# Mutations in a minibinder against the guanylate kinase-like domain of the 55 kDa erythrocyte membrane protein

The target was the guanylate kinase-like domain of the human 55 kDa erythrocyte membrane protein.

Target sequence: RKTLVLIGASGVGRSHIKNALLSQNPEKFVYPVPYTTRPPRKSEEDGKEYHFISTEEMTRNISANEFLEFGSYQGNMFGTKFETVHQIHKQNKIAILDIEPQTLKIVRTAELSPFIVFIAPTDQGTQTEALQQLQKDSEAIRSQYAHYFDLSLVNNGVDETLKKLQEAFD

Starting binder sequence: MKSPFELMLEKVFEAEKPGGKVGRVFRFVVDDEENTLSISIYTKDLDLLEELEGEKDDVSRRFIAWLEAQ

Predicted complex (target, then binder):
């Protein structure tokens, strides 16, 4: 297993789990540096926050099917390449992907050695409208994509969730 | 001659203005082996608004129409 894939509804805590894994296990887990057509900010360095490329290069790379997935925001494109994941594997490290559920078929067929973890919202919180909507969104994902999941966890706290994830890799 | 997918990409680059006051987030997944395209359309806060899925050129045409209706 060379790629940890986190799936879950927006707001379930995937980014917190991802960031905690990366910060606590930097020798083991790597987030693939994405590509963008956005110009670098003064503090940014090519290859660190992003690989900064032209619109022409991005279009060429998209047409050549080099991207696992890609998107746009405010007139700029962003994407993750298969090659970046492969480079992490060559370093004997685990790539972390927090992708859209629609990308799961590609992840399976592209031979990325995925371990797919579904993160469900807490079952122990106060029932607000926000939590109810999160649970509805989460159930929609689970009902449609559960056949891809290798593990399902309920996020009742980042530390507990990380412990369960680390036990699954033992 | 440009494919519907290539035309769609041009439209996407044209659709978002620099410094965008109101914008959408688009996510694209191409399955080259199945010749399918999935497009997810989000608010700037990443709430899902709409999904398009199907044959690549068909979805590309549908998304172009969606963009032009905005």
């Amino acid at each position: 297993r060379k790629t940890l894939v986190l799936i879950g509804a927006s707001g379930v805590g995937r980014s917190h789990i991802k960031n905690a894994l990366l910060s606590q296990n930097p020798e083991k887990f790597v987030y693939p540096v994405p590509y963008t057509t956005r110009p670098p900010r003064k503090s940014e360095e090519d290859g660190k926050e992003y690989h900064f490329i032209s619109t022409e290069e991005m279009t060429r790379n998209i047409s050549a099917n080099e991207f696992l997935e890609f998107g746009s925001y405010q007139g700029n494109m962003f994407g993750t390449k298969f090659e970046t994941v492969h480079q992490i594997h060559k370093q004997n490290k685990i790539a972390i992907l927090d992708i859209e559920p629609q990308t799961l078929k590609i992840v399976r067929t592209a031979e990325l050695s995925p371990f797919i973890v579904f993160i469900a919202p807490t079952d122990q919180g106060t029932q607000t409208e926000a939590l109810q909507q999160l649970q509805k969104d989460s159930e929609a994902i689970r009902s449609q994509y559960a056949h891809y999941f290798d593990l399902s966890l309920v996020n009742n706290g980042v530390d507990e969730t990380l412990k369960k994830l680390q036990e699954a890799f033992d | 001659m440009k494919s519907p997918f290539e035309l769609m990409l041009e439209k996407v680059f044209e659709a978002e203005k620099p410094g965008g006051k109101v914008g959408r987030v688009f996510r694209f997944v191409v399955d080259d082996e199945e010749n399918t395209l999935s497009i997810s359309i989000y608010t700037k806060d990443l709430d899902l608004l709409e999904e398009l899925e199907g044959e690549k050129d068909d979805v590309s045409r549908r998304f172009i129409a969606w963009l032009e209706a905005q």

All structures and outcomes here were computed rather than measured, so each statement about binding rests on a prediction of the interface.

1. V30L+E34D left predicted binding about the same as that of the starting design, which remained the template, the best design so far. In the binder's first strand, L30 only grazed target N65, F70 and I106, as valine had, and just reached I62. The shorter acid at binder loop position 34 kept the salt bridge to target K105. Both mutations preserved the original chemistry.

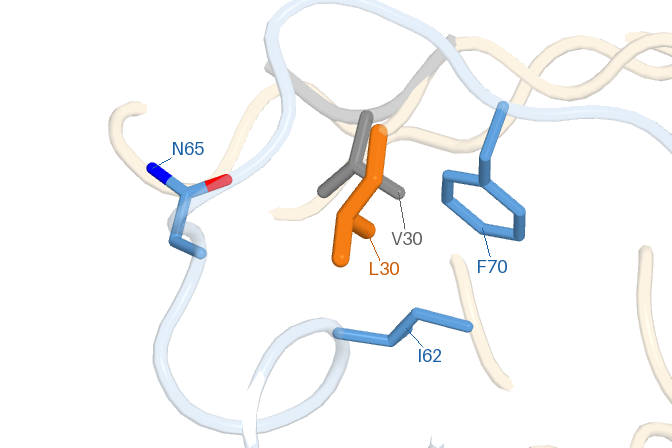
V30L beside target I62, N65 and F70, with the old side chain gray, the new one orange and target residues blue. Each close-up shows one of several predicted models, with close polar atoms joined by dashes; the text counts only contacts that most of the models share.

2. With V29L+V30M+L46S, predicted binding was weaker, and the template stayed. Binder L29 lay against target Q102 and T103 as valine had, M30 gained packing with target F70, and loop position 46 remained marginal. However, binder D31 and E34 both lost their salt bridges to target K105. The longer side chains may have displaced the end of the strand.

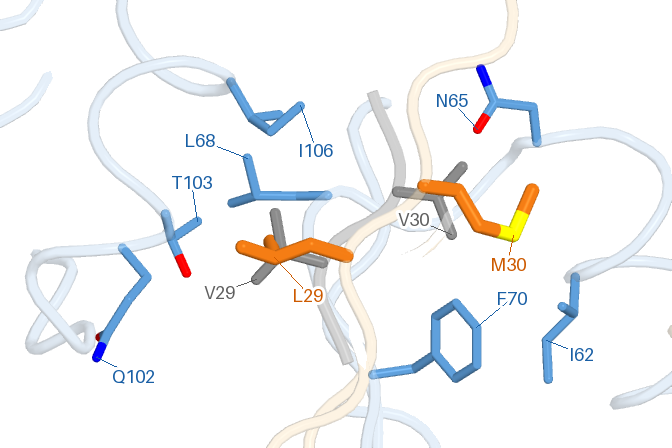
V29L and V30M among target residues including F70, Q102, T103 and I106.

3. F13G+E16Q, both in the binder's first helix, left predicted binding essentially unchanged and was not kept. Glycine gave up the ring's packing against target T55 and M77. Where E16 had rested on target G75, Q16 hydrogen-bonded to target S72 and the G75 backbone and lay against Y73. These gains may have offset the lost hydrophobic contact.

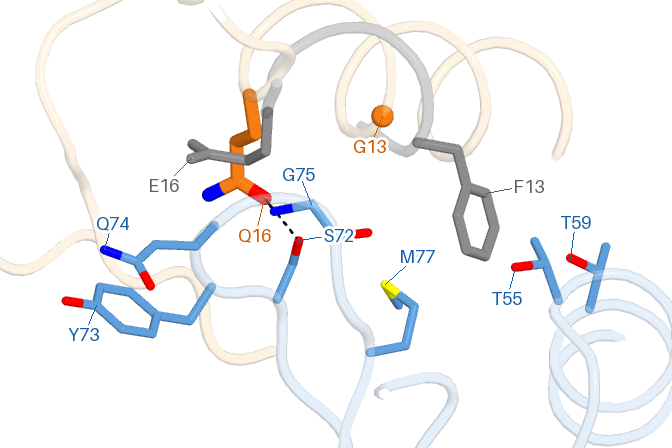
F13G and E16Q with target T55, S72, Y73, G75 and M77.

4. Predicted affinity held about steady with R24I+R27F+V30L, so the template stood. Binder positions 24 and 30 stayed at the fringe of the interface. F27 traded arginine's salt bridge to target E69 for packing against E69, E100 and Q102. The binder also lost its salt bridges to target K105 but gained hydrogen bonds to Q74, apparently an even exchange.

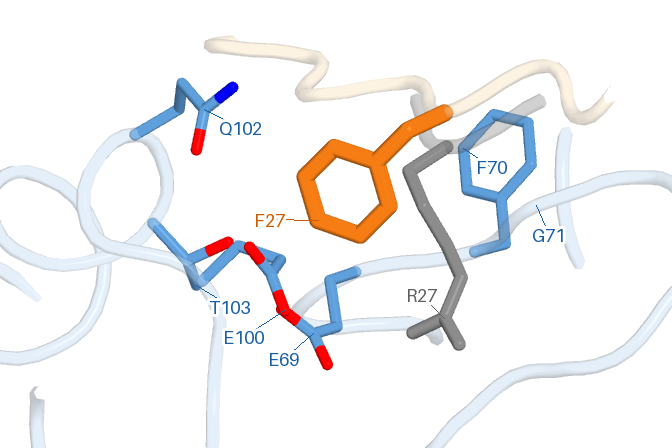
R27F near target E69, E100 and Q102.

5. F28N+E34D+Y42K sharply reduced predicted binding and was discarded. In the template, binder F28 paired its backbone with target F70 and packed against F70 and G71, while binder Y42 hydrogen-bonded to target E100. The variant could not be placed reliably on the target. Since E34D had been tolerated in variant 1, losing one or both aromatic residues was the likelier cause.

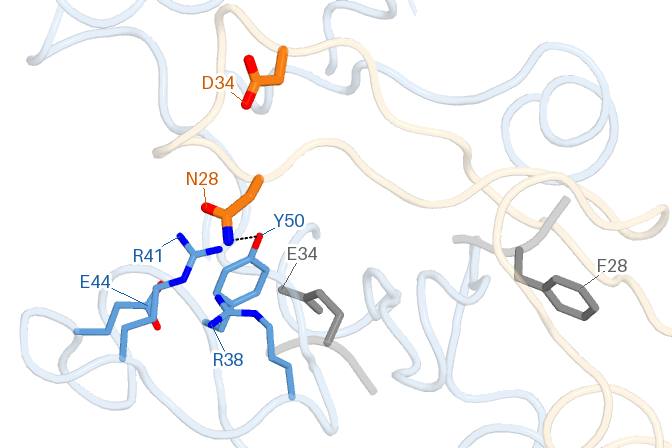
F28N and E34D, with the old binder laid onto the new pose, near target R38, R41, E44 and Y50.

6. Predicted binding was also far weaker for V25T+F28E, which was dropped. No dependable pose emerged. Threonine added a hydroxyl where binder V25 had met target Y73, and glutamate put a charge where binder F28 had met target F70. Together with variant 5, this suggested that position 28 needed a hydrophobic side chain, although it was never mutated alone.

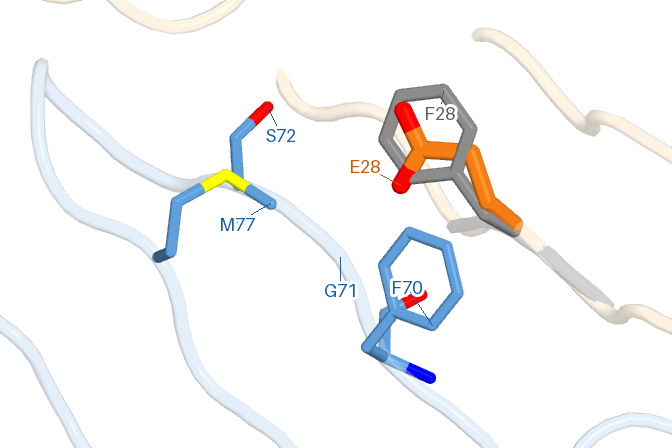
F28E with target F70, G71, S72 and M77.

7. F13L+E51Q improved predicted binding and became the template. Binder L13 kept the contact with target M77 but let go of T55, and Q51, in the third strand, lost glutamate's hydrogen bond to target Q102. Those losses did not explain the gain. Nearby, binder E16 acquired a hydrogen bond to target S72 and packing against Y73, so the smaller leucine may have let the helix settle differently.

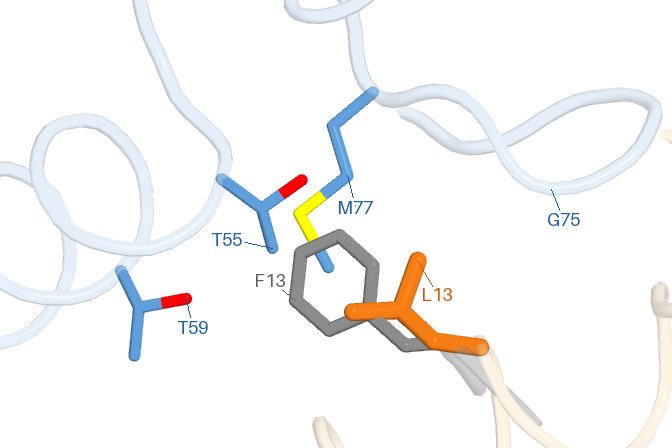
F13L beside target T55, T59, G75 and M77.

8. Predicted affinity increased with V12Q+E16S, and both mutations were carried forward. Binder V12 had scarcely reached target S72, whereas the longer, polar Q12 hydrogen-bonded to it, taking over that role from E16. S16 made backbone-to-backbone hydrogen bonds with target Q74 and G75, and binder L13, K17 and P18 gained packing against target N76, G75 and Q74, respectively. A small residue at 16 plausibly let this target loop lie closer.

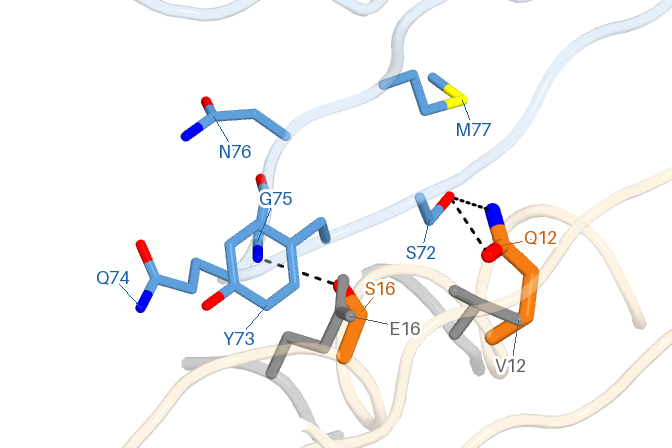
V12Q and E16S along target residues S72 to M77.

9. Q12A+S16T+K17A reduced predicted binding relative to the new template and was set aside. Binder A12 could not form glutamine's hydrogen bond to target S72, and A17 only skimmed target G75, where lysine had packed. T16 kept the backbone hydrogen bonds, but binder P18 came away from target Q74. Much of the contact gained in variant 8 was thus undone.

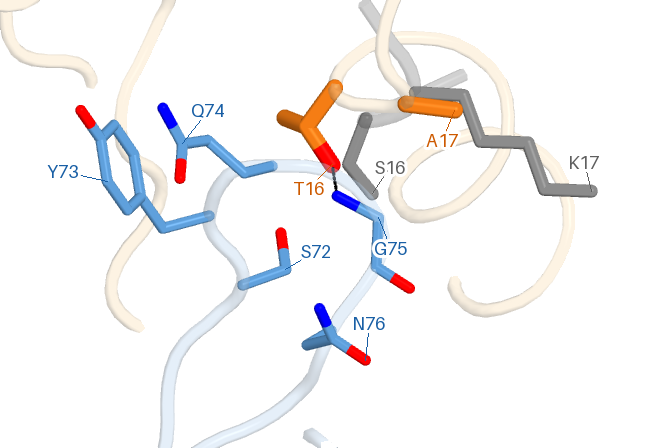
S16T and K17A beside target Y73, Q74 and G75.

10. For F26H+D32S, predicted affinity decreased steeply, and the template was retained. Binder F26 had paired its backbone with target S72, and loop residue D32 had hydrogen-bonded to target N65. The variant had no trustworthy pose. Histidine can make the same backbone bond, so any harm at 26 probably came from losing the hydrophobic ring, though D32S could also have contributed.

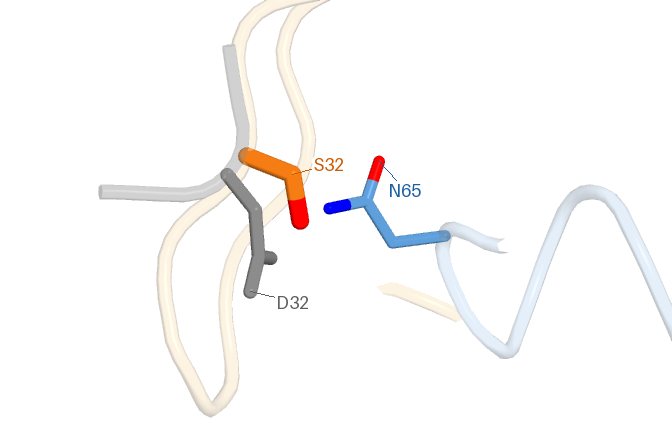
D32S next to target N65.

11. E6N+F26N made predicted binding much weaker and was not kept. The binder's placement again became uncertain. Its helix residue E6 had only brushed target S63, which made F26N the stronger suspect. Both polar replacements at 26 fit the idea that phenylalanine helped hold the binder's strand in position to pair with the target's.

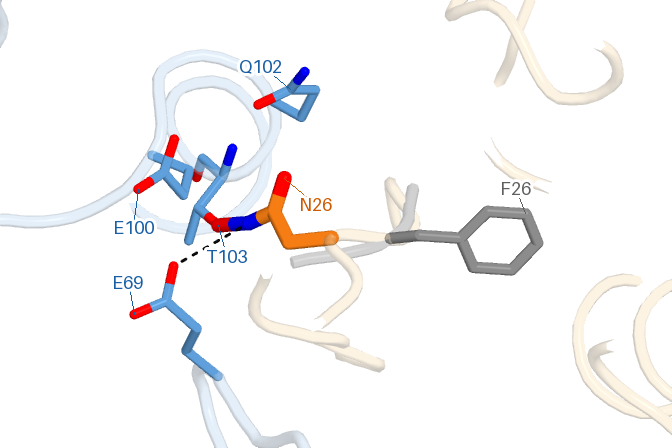
F26N, with the old binder laid onto the new pose, near target E69, E100, Q102 and T103.

12. K17A+D47R produced no appreciable change in predicted binding, and the template stayed. Alanine loosened the contact with target G75, while binder loop position 47 made no lasting contact with either charge. Target K105 lost its salt bridge to binder D31 but gained one to E53. K17 therefore looked dispensable, pointing to Q12A or S16T as the cost in variant 9.

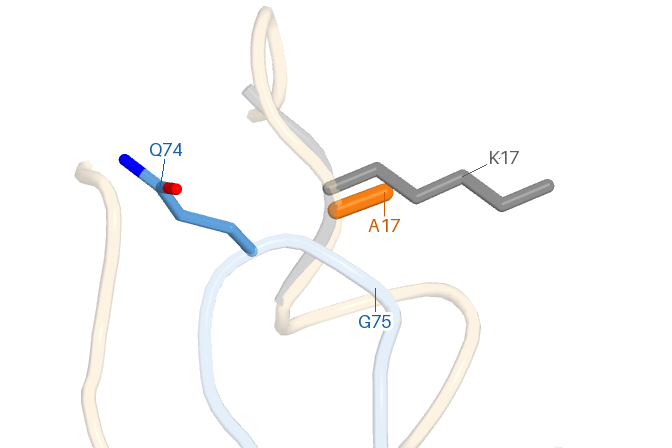
K17A beside target Q74 and G75.

13. Predicted binding was greatly reduced by F5L+K17E+D31I, which was discarded. Binder F5 had packed against target I62 and K17 against target G75, while binder D31 had formed a salt bridge with target K105. The variant shrank a hydrophobic side chain, reversed one charge and removed another. Without a reliable pose, these effects could not be separated.

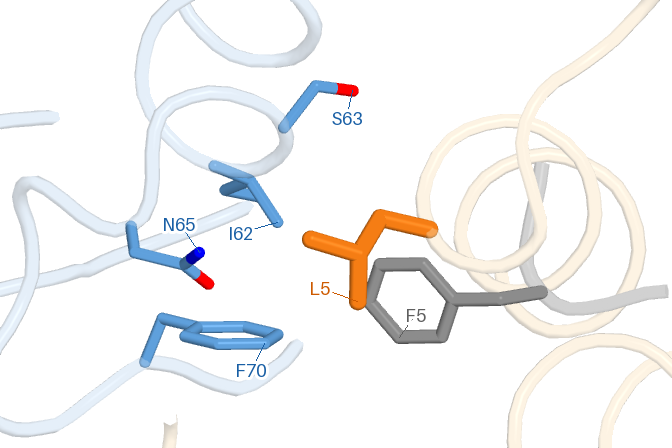
F5L with target I62, S63, N65 and F70.

14. L13W+K17S+R27F brought a large decrease in predicted affinity and was dropped. W13 added target T37 and T55 to leucine's contacts, but the binder shifted. F27 lost the salt bridge arginine had made in this template with target E100 and paired its backbone with target F70. Binder S17 hardly reached target G75, and binder L9 left target F70. Because R27F and a different small residue at 17 had been tolerated earlier, tryptophan's bulk was a plausible cause.

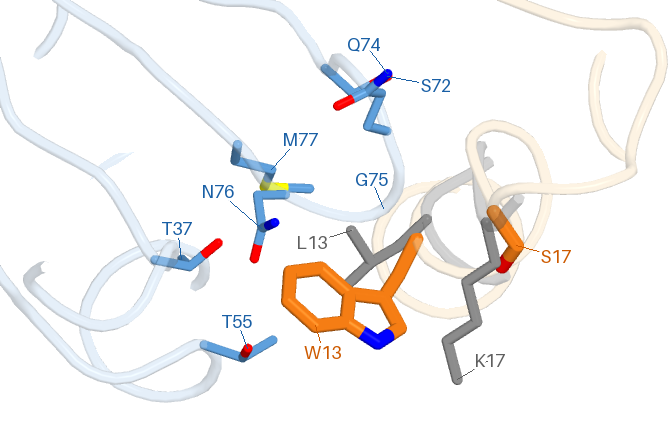
L13W and K17S among target T37, T55, G75, N76 and M77.

15. With S16I+K17I+E34Q, predicted binding was weaker, so the template stood. Neither isoleucine held a steady contact, which removed the hydrogen bonds to target Q74 and G75, and binder L13 and P18 also lost packing in that region. Binder position 34 was only loosely near target K105 before and after. As in variant 9, a beta-branched residue at 16 may have fitted the helix end poorly.

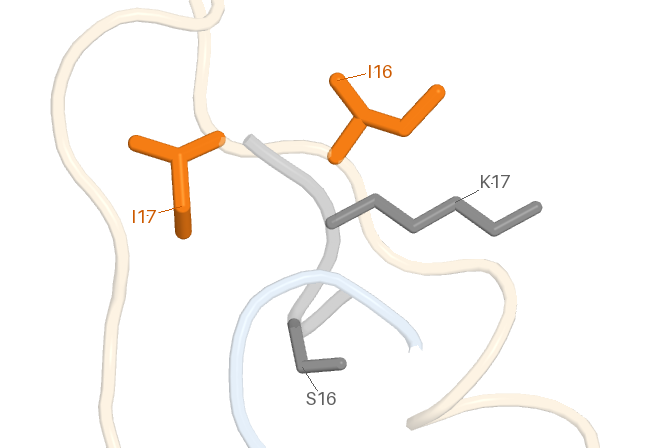
S16I and K17I, with the old binder laid onto the new pose and no target residue close enough to draw.

16. L9D+S16Q severely reduced predicted binding and was not carried forward. No credible pose remained. Binder L9 had sat against target I62 and F70, a hydrophobic patch where burying aspartate would be costly. Glutamine at 16 had been tolerated in variant 3, albeit on a different template, so L9D was the more likely cause.

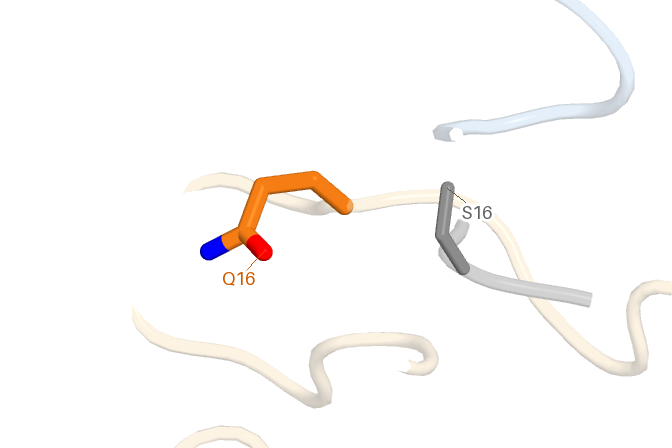
S16Q, with the old binder laid onto the new pose and no target residue within drawing range.

17. Predicted binding was slightly stronger with G23D+R24A+D47R, which became the template. All three mutations lay in binder loops. D23 and A24 came into glancing contact with target Y73, and R47, like the aspartate before it, had no steady partner. Binder Y42 gained packing against target E100, while L9, S16 and Q51 each lost some packing. The contacts did not clearly explain the small gain.

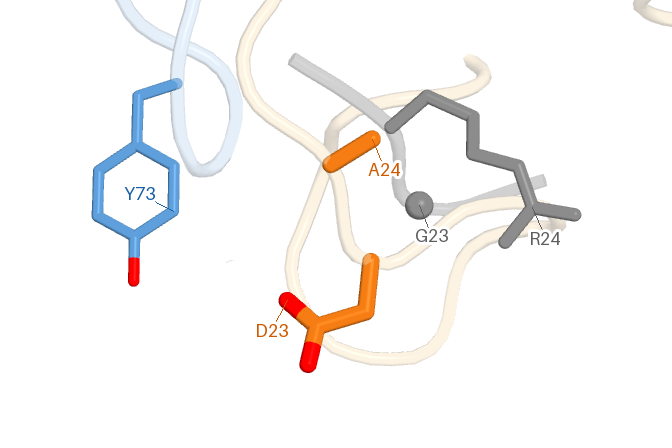
G23D and R24A near target Y73.

18. P18V+V25P decreased predicted affinity drastically and was rejected. Binder P18 had rested on target Q74 and binder V25 on target Y73, and the variant could not be positioned with confidence. Proline lacks a backbone NH and fits poorly in strands, so P25 may have distorted the pairing at neighboring F26. Removing P18 could also have loosened the binder's loop.

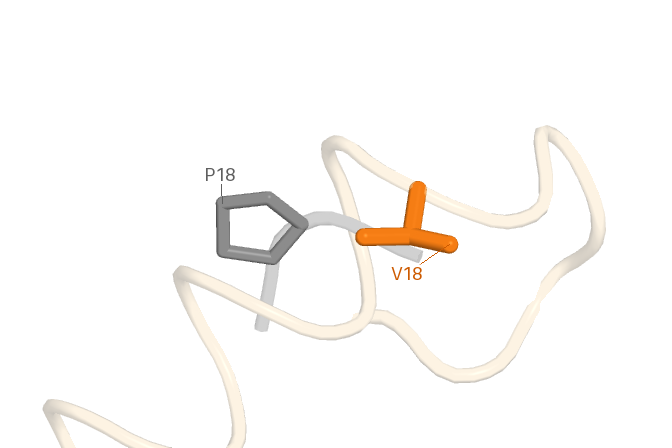
P18V, with the old binder laid onto the new pose and no target residue near enough to show.

The best design overall was variant 17, which carried V12Q+F13L+E16S+G23D+R24A+D47R+E51Q relative to the start. Its predicted binding was far stronger than the starting design's, and its interface was modelled with confidence.

Final binder sequence: MKSPFELMLEKQLEASKPGGKVDAVFRFVVDDEENTLSISIYTKDLRLLEQLEGEKDDVSRRFIAWLEAQ

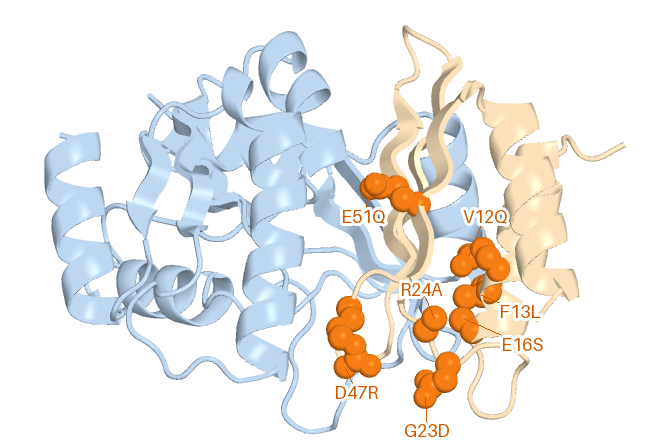
The whole final complex, with the target pale blue, the binder pale orange and side chains that differ from the start as orange spheres.

The predictions favored a binder strand paired with target F70 and S72, with phenylalanines at binder positions 26 and 28 and valines at 25 and 29 facing target Y73, Q102 and T103. Alongside it, they favored hydrophobic helix residues, with binder F5 on target I62, L9 on target F70 and a medium-sized L13 on target M77. Around target S72 to G75, the preferred combination was a hydrogen-bonding glutamine at binder position 12 and a small serine at 16. Polar contacts completed the modelled interface, with binder R27 and Y42 meeting target E100, the acids D31 and E34 meeting target K105, and D32 meeting target N65.

Binder positions 17, 24, 27, 30, 34 and 47 each accepted at least one substitution without a net loss of predicted binding. The predictions disfavored variants with polar or charged residues at 9, 26 or 28, tryptophan at 13, beta-branched residues at 16, or proline at 25. Because every variant combined mutations, these preferences at single positions remain inferences.